# Designing a nanobody against SepF

The nanobody in this tutorial covers a surface where a helix lies beside a beta sheet, mixing hydrophobic side chains with charged ones. That surface belongs to the cell division protein SepF from the TACK group of archaea. All structures and binding outcomes here are computed, not measured.

Target sequence: MRSESQKALYYVTSYSIKTEEDVRKVKEDVRNNFIVILRITPLLERGREITIKVINQIYEYVVSMGGDMARLGEDRIVLTPPGVRIWRDMGT

Starting nanobody: QVQLVESGGGLVQTGGSLRLSCAASGRTSSINSFGWFRQAPGKEREFVSSISLSIDLTFYANSVKGRFTISRDNAKNTVYLQMNSLKAEDTAVYYCAAIVRPIVASDDEEKYDYWGQGTQVTVSS

Predicted structure:
């Protein structure tokens, strides 16, 4: 018998973002308590104007919900729902 | 209230380098991003570069990409613009600007809430 009681408070998912149309899925995943790791290289390759537009839309949404957002390496960003904070080391 | 002070401008020959600094003071914890803009005589002020403090994402105008690098120190109160391979067309007054709203980046000067006084960069042949 499979356990139905196994629940996670948060799931982690990862995918690339390329177009404005992808913003809807990103917002939905954050709203549903996913931690989202976005590869932004395809978006960056489309140019500065579209990248700024898309990233700001995501940031405004994530912040409005009380979530968090940070860079993860050269080509990814991590988005968190409310209740998950990204530790920022100010030391070195 | 945020105050921004640029420094590092000057006269340099074509092909040379300069590093501009922008020191922020006041309520600096409210700053979400910094930008560099420039204005040549008789021209509109134009975007040069920006950096988001929350996600460390950088952007560049096409005319400076590959030659200029925006960066910040670990204290996050100072931002730099390293300008390499300078051209006569880079001659301008360079302005530092800051956004205190929940915007991680913008190439639109109207989004920037605070501005420095500017520093002159002159590139001679």
């Amino acid at each position: 018998m499979r356990s139905e009681s196994q629940k996670a408070l948060y799931y982690v998912t990862s995918y690339s973002i390329k177009t404005e149309e992808d913003v809807r899925k990103v917002k939905e995943d954050v709203r549903n308590n996913f931690i989202v790791i976005l590869r932004i290289t395809p978006l960056l390759e489309r140019g500065r104007e579209i990248t700024i537009k898309v990233i700001n839309q995501i940031y405004e949404y994530v912040v409005s919900m009380g979530g968090d957002m940070a860079r993860l390496g050269e080509d990814r960003i991590v988005l968190t729902p409310p209740g998950v904070r990204i530790w920022r080391d100010m030391g070195t | 209230q945020v105050q921004l002070v640029e420094s590092g401008g000057g006269l340099v020959q074509t092909g040379g380098s300069l590093r501009l600094s922008c020191a922020a003071s006041g309520r600096t914890s409210s700053i979400n991003s910094f930008g560099w803009f420039r204005q040549a005589p008789g021209k509109e002020r134009e975007f040069v570069s920006s950096i988001s403090l929350s996600i460390d994402l950088t952007f560049y105008a096409n005319s400076v990409k590959g030659r200029f690098t925006i960066s910040r120190d670990n204290a996050k109160n100072t931002v730099y613009l390293q300008m390499n391979s300078l051209k006569a067309e880079d001659t301008a007054v360079y302005y530092c600007a800051a956004i205190v709203r929940p915007i991680v980046a913008s190439d639109d000067e109207e989004k920037y809430d605070y501005w420095g006084q500017g520093t002159q960069v002159t590139v001679s042949s």

Numbering runs sequentially along each chain, without an antibody scheme. Initially, the binder's CDR2 loop lies against target Met69, Ala70 and Arg71, while CDR3 follows the target helix from Arg48 to Tyr59. Every trial makes edits to the best binder so far, called the current lead.

## Trial 1: Ser54Ile/Ile55Tyr

Problem: What happens when Ser54Ile/Ile55Tyr enlarges neighbouring side chains in CDR2?

Solution: Computed binding goes down sharply. In the current lead, binder Ile55 rests on target Met69 and Ala70, which binder Ser54 only grazes. The variant cannot be placed reliably, so crowding against the strand is just a possible explanation.

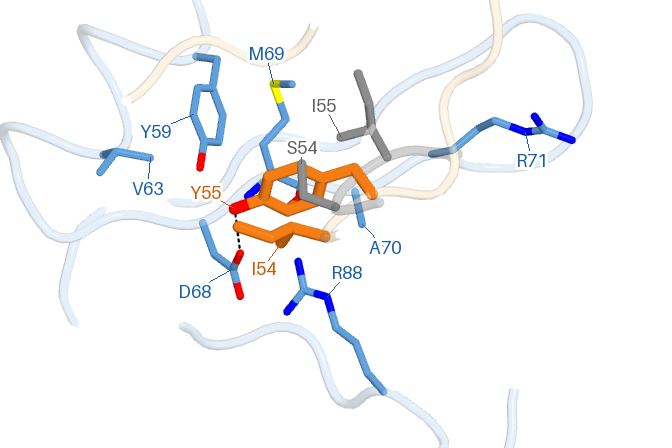
Ser54Ile/Ile55Tyr near target Tyr59, Met69 and Ala70, with old side chains gray, new ones orange and target residues blue. These views use one predicted model apiece and draw its polar contacts as dashes; the text goes by what most predictions agree on, which may be fewer bonds.

## Trial 2: Phe59Asp/Ser106Ala

Problem: How does the binder fare with Phe59Asp in CDR2 and Ser106Ala in CDR3?

Solution: The predicted effect is strongly negative. Binder Phe59 originally lies against target Arg48, Thr51 and Ile52, whereas binder Ser106 hardly reaches the target. No dependable binding geometry emerges, plausibly because a small, charged aspartate cannot replace an aromatic ring's broad surface.

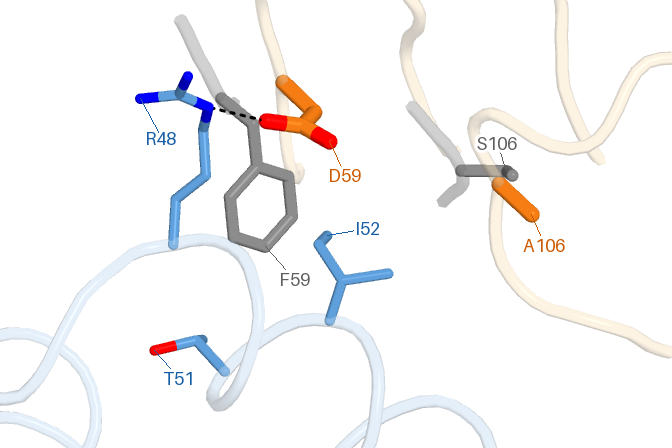
Phe59Asp/Ser106Ala beside target Arg48, Thr51 and Ile52.

## Trial 3: Ser54Lys/Ile55Leu/Leu57Arg/Asp107Gly

Problem: What follows when Ser54Lys/Ile55Leu/Leu57Arg/Asp107Gly makes the loops more positively charged?

Solution: The variant is far inferior by the score. Binder Gly107 loses the aspartate's salt bridge to target Arg48, and binder Leu55 trades target Met69 and Ala70 for target Ile55. Binder Arg57 reaches the backbone of target Glu74, but binder Asp56 loses its hydrogen bond to target Arg71. Disturbing both the helix and strand contacts may explain the result.

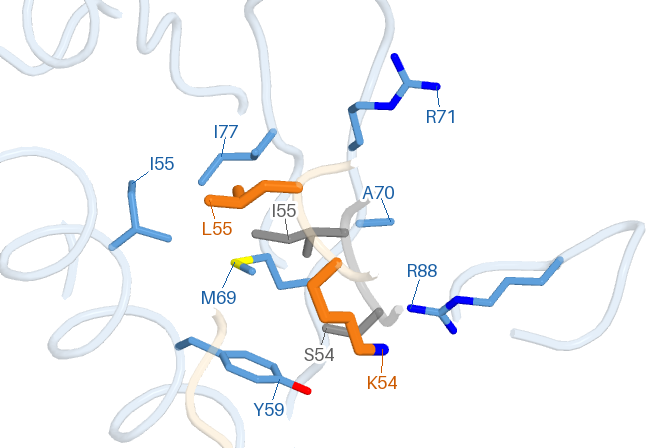
Ser54Lys/Ile55Leu among target Ile55, Tyr59, Met69 and Arg88.

## Trial 4: Leu57Tyr/Ala105Gln

Problem: Leu57Tyr/Ala105Gln puts larger, more polar residues into CDR2 and CDR3. What is the effect?

Solution: The modelled interface deteriorates greatly. Binder Tyr57 keeps target Ile40, adds target Leu44 and Arg71, and hydrogen-bonds to the backbone of target Glu74. Binder Gln105 loses alanine's contact with target Ile52. These contacts do not readily explain so large a drop.

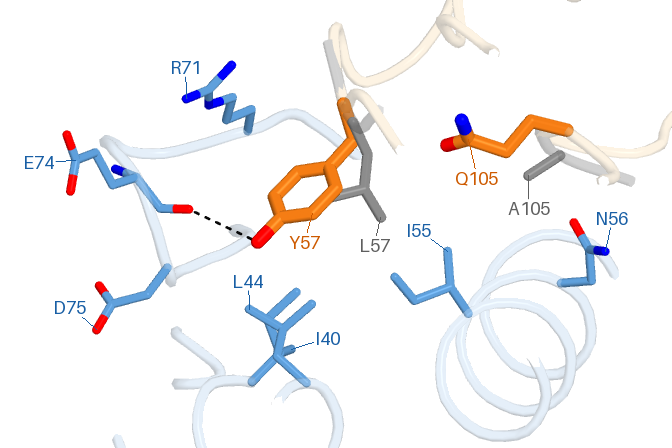
Leu57Tyr/Ala105Gln with target Ile40, Leu44, Asn56, Arg71 and Glu74.

## Trial 5: Ser54Arg/Pro102Asn

Problem: What comes of Ser54Arg/Pro102Asn, which adds a charge to CDR2 and removes a proline from CDR3?

Solution: Computed binding goes up, and this variant becomes the current lead. Binder Arg54 leans on target Tyr59, which serine only brushed, despite the like charge of target Arg88 nearby. Binder position 102 makes only faint contact before and after. Arginine's longer reach may be responsible, though neither edit is tested alone.

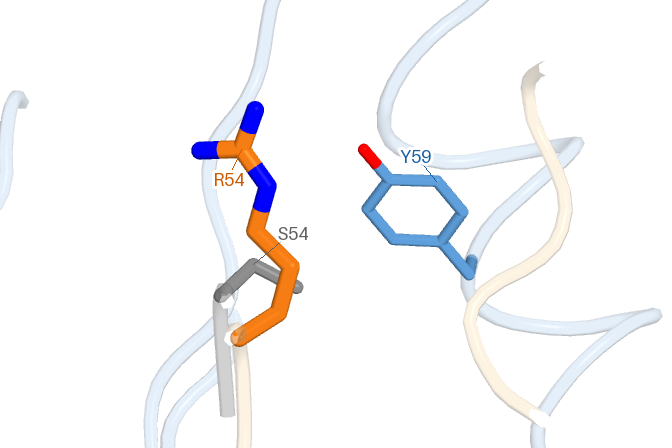
Ser54Arg next to target Tyr59.

## Trial 6: Leu57Met/Asp107Pro

Problem: How does Leu57Met/Asp107Pro, with a flexible side chain in CDR2 and a rigid ring in CDR3, compare?

Solution: It is expected to hurt badly. Binder Met57 keeps target Ile40 and exchanges target Leu44 for Arg71. Binder Pro107 cannot form the salt bridge to target Arg48, and binder Ala105 slips off target Ile52. The missing charge pair is a likely contributor.

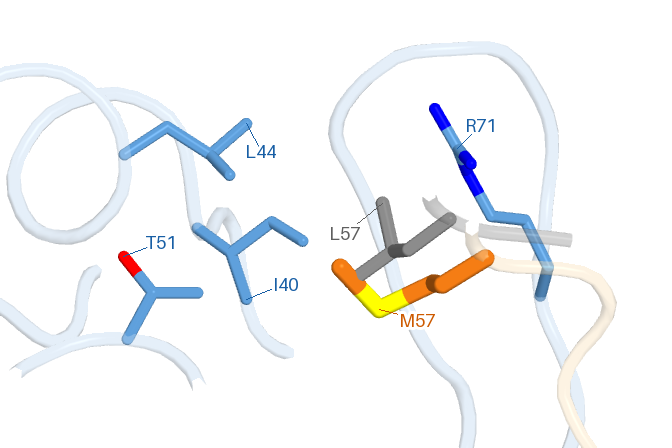
Leu57Met among target Ile40, Leu44, Thr51 and Arg71.

## Trial 7: Asn32Ile/Arg54Ile

Problem: What does Asn32Ile/Arg54Ile do by placing hydrophobic residues in CDR1 and CDR2?

Solution: Computed binding is about unchanged, and the current lead stays. Binder Ile32, like asparagine, only skims target Tyr59. Binder Ile54 keeps contact with that ring and adds target Met69, while binder Ala105 loses target Ile52. Binder position 54 apparently need not be charged in this setting.

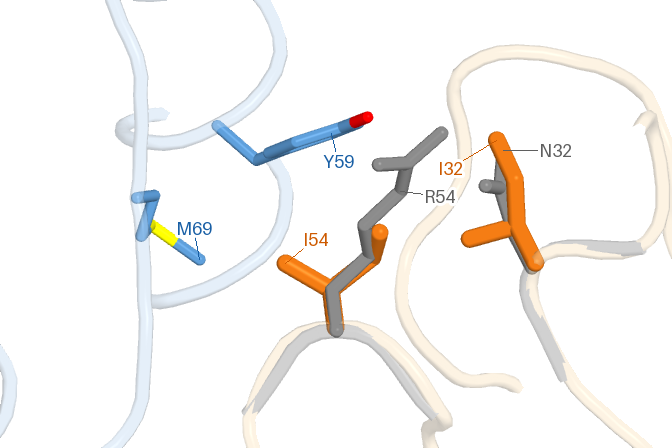
Asn32Ile/Arg54Ile beside target Tyr59 and Met69.

## Trial 8: Arg54Tyr/Ile55Leu/Phe59Asn/Ile103Phe

Problem: Arg54Tyr/Ile55Leu/Phe59Asn/Ile103Phe redistributes aromatic rings across CDR2 and CDR3. How does it fare?

Solution: The predicted effect is heavily negative. The edits replace residues that touch both the target's strand and its helix, including binder Phe59 over target Arg48, Thr51 and Ile52. With no trustworthy placement of the variant, the cause cannot be narrowed down.

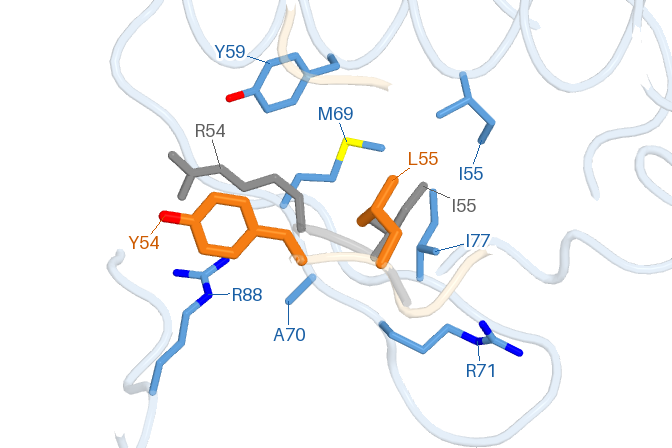
Arg54Tyr/Ile55Leu overlaid on the current lead's pose, near target Tyr59, Met69, Ala70 and Arg71.

## Trial 9: Asn32His/Ile55Val/Asn102Pro/Ile103Leu

Problem: What happens when Asn32His/Ile55Val/Asn102Pro/Ile103Leu alters all three loops and restores the original proline?

Solution: The modelled interface improves, and all four edits carry forward. Binder His32 now rests against target Tyr59 and hydrogen-bonds to it, while binder Pro102 settles onto target Tyr59 and Val63. The smaller binder Val55 keeps target Met69 and Ala70, adds target Tyr59, and forms a hydrogen bond between its backbone and that of target Arg71.

Binder Leu103 preserves contact with target Asn56, and binder Arg54 shifts from target Tyr59 to Arg88. Enclosing the tyrosine while pairing with the strand probably helps, but the credit belongs to the whole set.

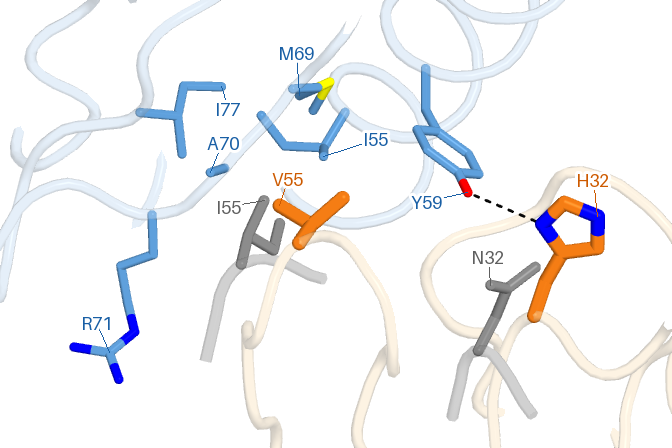
Asn32His/Ile55Val with target Tyr59, Met69, Ala70 and Arg71.

## Trial 10: Arg54Lys/Leu57Asn/Phe59Leu/Asp107Ser

Problem: How do CDR2 and CDR3 respond to Arg54Lys/Leu57Asn/Phe59Leu/Asp107Ser?

Solution: Computed binding goes down steeply. In the current lead, binder Arg54 and Asp107 form salt bridges with target Asp68 and Arg48 respectively, while binder Leu57 and Phe59 supply nonpolar contact. The variant's position is uncertain, but giving up an acid and hydrophobic surface together may remove too much support.

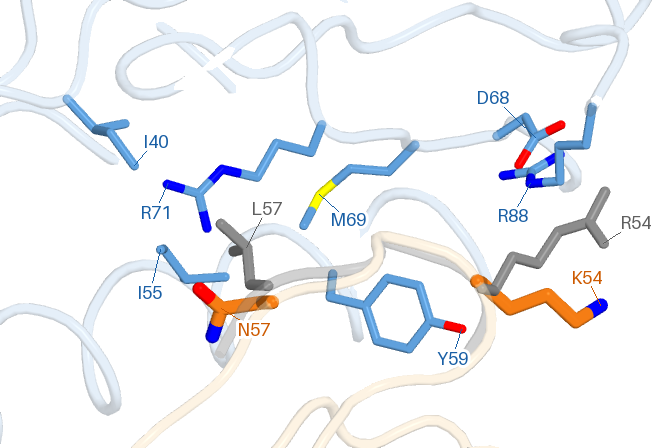
Arg54Lys/Leu57Asn near target Ile40, Asp68, Arg71 and Arg88.

## Trial 11: Arg54Ile/Val55Thr/Asp56Thr

Problem: What results from Arg54Ile/Val55Thr/Asp56Thr, a run of beta-branched residues in CDR2?

Solution: The design is much inferior by the score. Binder Thr55 retains the backbone pairing with target Arg71, but binder Thr56 loses aspartate's hydrogen bond and salt bridge to that residue. Binder His32 and Pro102 also disengage from target Tyr59, suggesting that edits in one loop can unsettle the others.

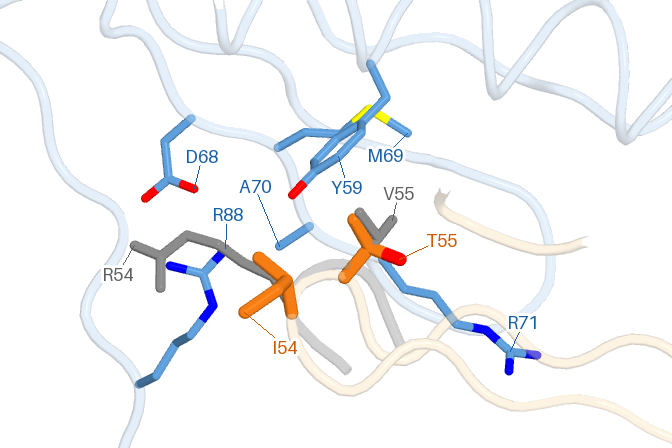
Arg54Ile/Val55Thr beside target Tyr59, Met69, Arg71 and Arg88.

## Trial 12: Phe34Val/Asp56Gly/Ala105Ser

Problem: Phe34Val/Asp56Gly/Ala105Ser trims side chains in CDR1 and CDR2 and adds a hydroxyl to CDR3. What follows?

Solution: The predicted effect is positive, making this the current lead. Binder Gly56 gives up the salt bridge to target Arg71 but keeps the backbone hydrogen bond. Binder Ser105 meets target Ile52 and Asn56 as alanine did, and binder position 34 has no stable target contact in either form. Binder Leu103 gains target Glu60, but the contacts alone do not clearly explain the gain.

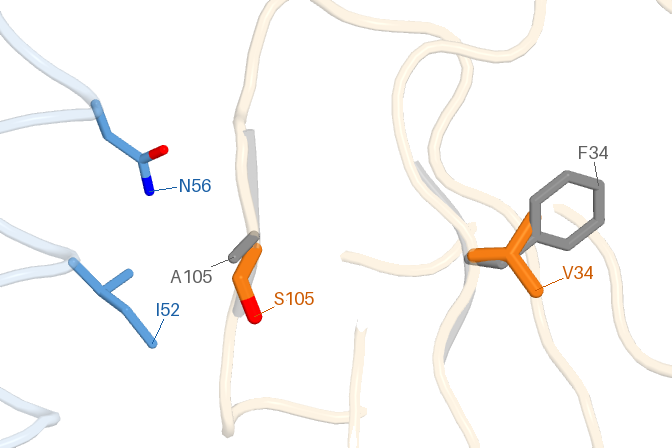
Phe34Val/Ala105Ser with target Ile52 and Asn56.

## Trial 13: Val55His/Leu57Tyr

Problem: What happens when Val55His/Leu57Tyr presents aromatic rings to the target's sheet?

Solution: The modelled interface deteriorates severely. Binder His55 hydrogen-bonds to the backbone of target Met69 but loses valine's contact with target Ala70 and backbone pairing with target Arg71. Binder Tyr57 loses target Ile77. The rings may be too bulky for CDR2 to sit closely.

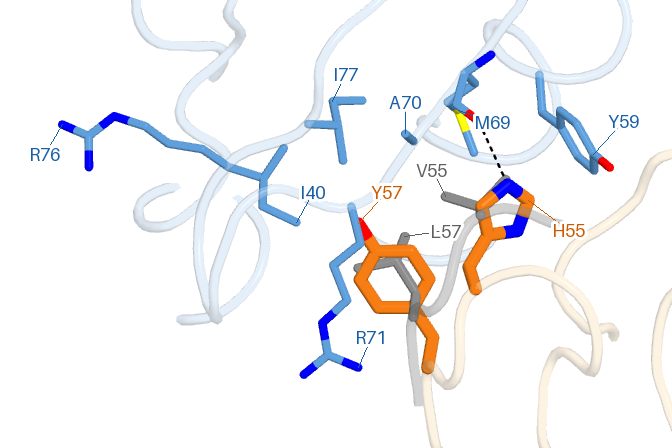
Val55His/Leu57Tyr against target Met69, Ala70, Arg71 and Ile77.

## Trial 14: Leu57Tyr/Pro102Val/Ser105Glu/Asp107Pro

Problem: How does Leu57Tyr/Pro102Val/Ser105Glu/Asp107Pro fare, enlarging a CDR2 residue while relocating an acid and a proline in CDR3?

Solution: It is expected to hurt greatly. Binder Glu105 takes over the salt bridge to target Arg48 from binder position 107, and binder Val102 keeps proline's contacts. However, binder Tyr60 loses its backbone hydrogen bond to that arginine, and binder Phe59 loses target Thr51. The geometry around a charge pair may matter as much as its presence.

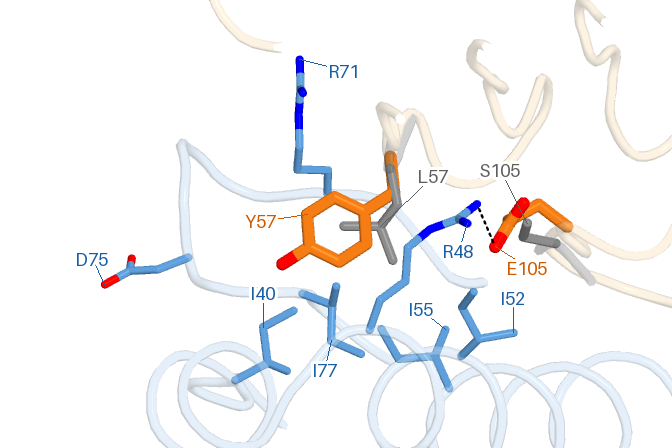
Leu57Tyr/Ser105Glu with target Ile40, Arg48, Ile52 and Arg71.

## Trial 15: His32Asn/Gly56Asp/Pro102Lys/Ser105Gly

Problem: What does His32Asn/Gly56Asp/Pro102Lys/Ser105Gly do by restoring two starting residues and altering CDR3?

Solution: Computed binding goes down. Binder Asn32 loses histidine's hydrogen bond and close contact with target Tyr59, and binder Gly105, lacking a side chain, leaves target Ile52. Binder Lys102 loses target Glu60 despite their opposite charges. Binder Asp56 regains its salt bridge to target Arg71, apparently without making up the difference.

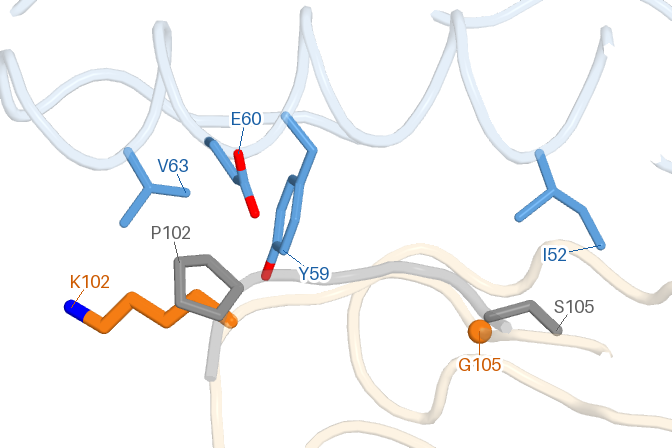
Pro102Lys/Ser105Gly along target Ile52, Tyr59, Glu60 and Val63.

## Trial 16: His32Asn/Gly56His/Ser105Thr

Problem: His32Asn/Gly56His/Ser105Thr moves a histidine from CDR1 to CDR2 and adds a methyl group in CDR3. How does it compare?

Solution: It is inferior by the score. Binder His56 and Thr105 keep their predecessors' contacts, but binder Asn32 scarcely reaches target Tyr59. Binder Val55 also loses that tyrosine, along with its backbone pairing to target Arg71. A looser enclosure of the ring is a plausible cause.

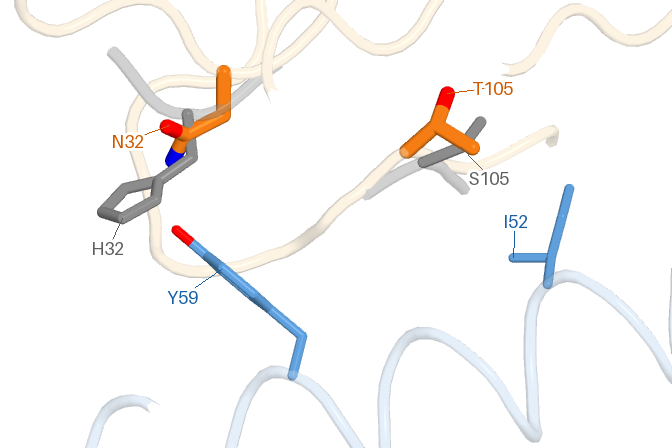
His32Asn/Ser105Thr beside target Ile52 and Tyr59.

## Trial 17: Val55Arg/Phe59Tyr

Problem: What comes of adding a charge and a hydroxyl to CDR2 through Val55Arg/Phe59Tyr?

Solution: The predicted effect is strongly negative, and the current lead stands. The variant has no reliable modelled placement. Arginine may fit poorly where binder Val55 met target Tyr59, Met69 and Ala70, though the hydroxyl at binder position 59 could also contribute.

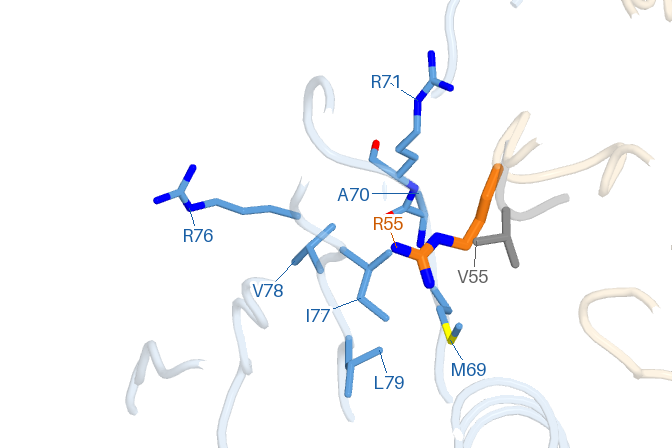
Val55Arg overlaid on the current lead's pose, near target Met69, Ala70, Arg71 and Ile77.

## What this target wants from a binder

The best design comes from trial 12 and is far superior to the start by the score, with a confidently predicted interface. It carries Asn32His/Phe34Val/Ser54Arg/Ile55Val/Asp56Gly/Ile103Leu/Ala105Ser.

Final nanobody: QVQLVESGGGLVQTGGSLRLSCAASGRTSSIHSVGWFRQAPGKEREFVSSISLRVGLTFYANSVKGRFTISRDNAKNTVYLQMNSLKAEDTAVYYCAAIVRPLVSSDDEEKYDYWGQGTQVTVSS

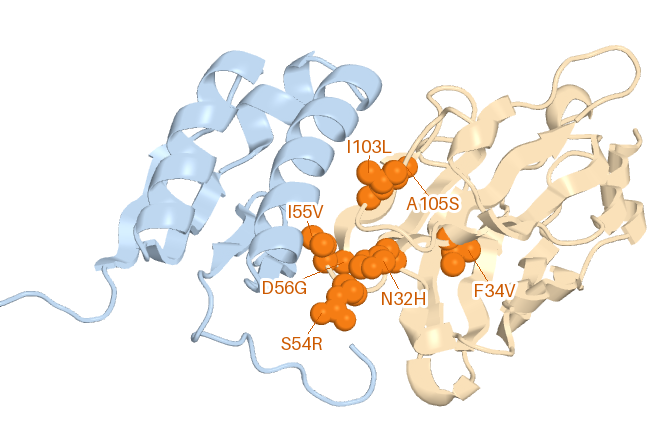
The final complex, with the target pale blue, the binder pale orange and side chains that differ from the start as orange spheres.

The predictions favor surrounding target Tyr59 with a hydrogen-bonding ring, binder His32, and compact nonpolar residues, binder Val55, Pro102 and Val104. Along the sheet, they favor backbone hydrogen bonds from binder positions 55 and 56 to target Arg71, with an aliphatic binder Leu57 against target Ile77. A salt bridge from binder position 56 appears dispensable. Binder position 54 accommodates arginine, although isoleucine is tolerated in one setting.

Along the helix, the predictions favor an aromatic binder Phe59 over target Arg48, Thr51 and Ile52, and an acidic binder Asp107 paired with that arginine. A small alanine or serine at binder position 105 touches target Ile52 while its backbone bonds to target Asn56.

They argue against bulky or charged residues at binder position 55, and against replacing binder Leu57, Phe59 or Asp107. Because every trial combines edits, these preferences remain inferences about individual positions.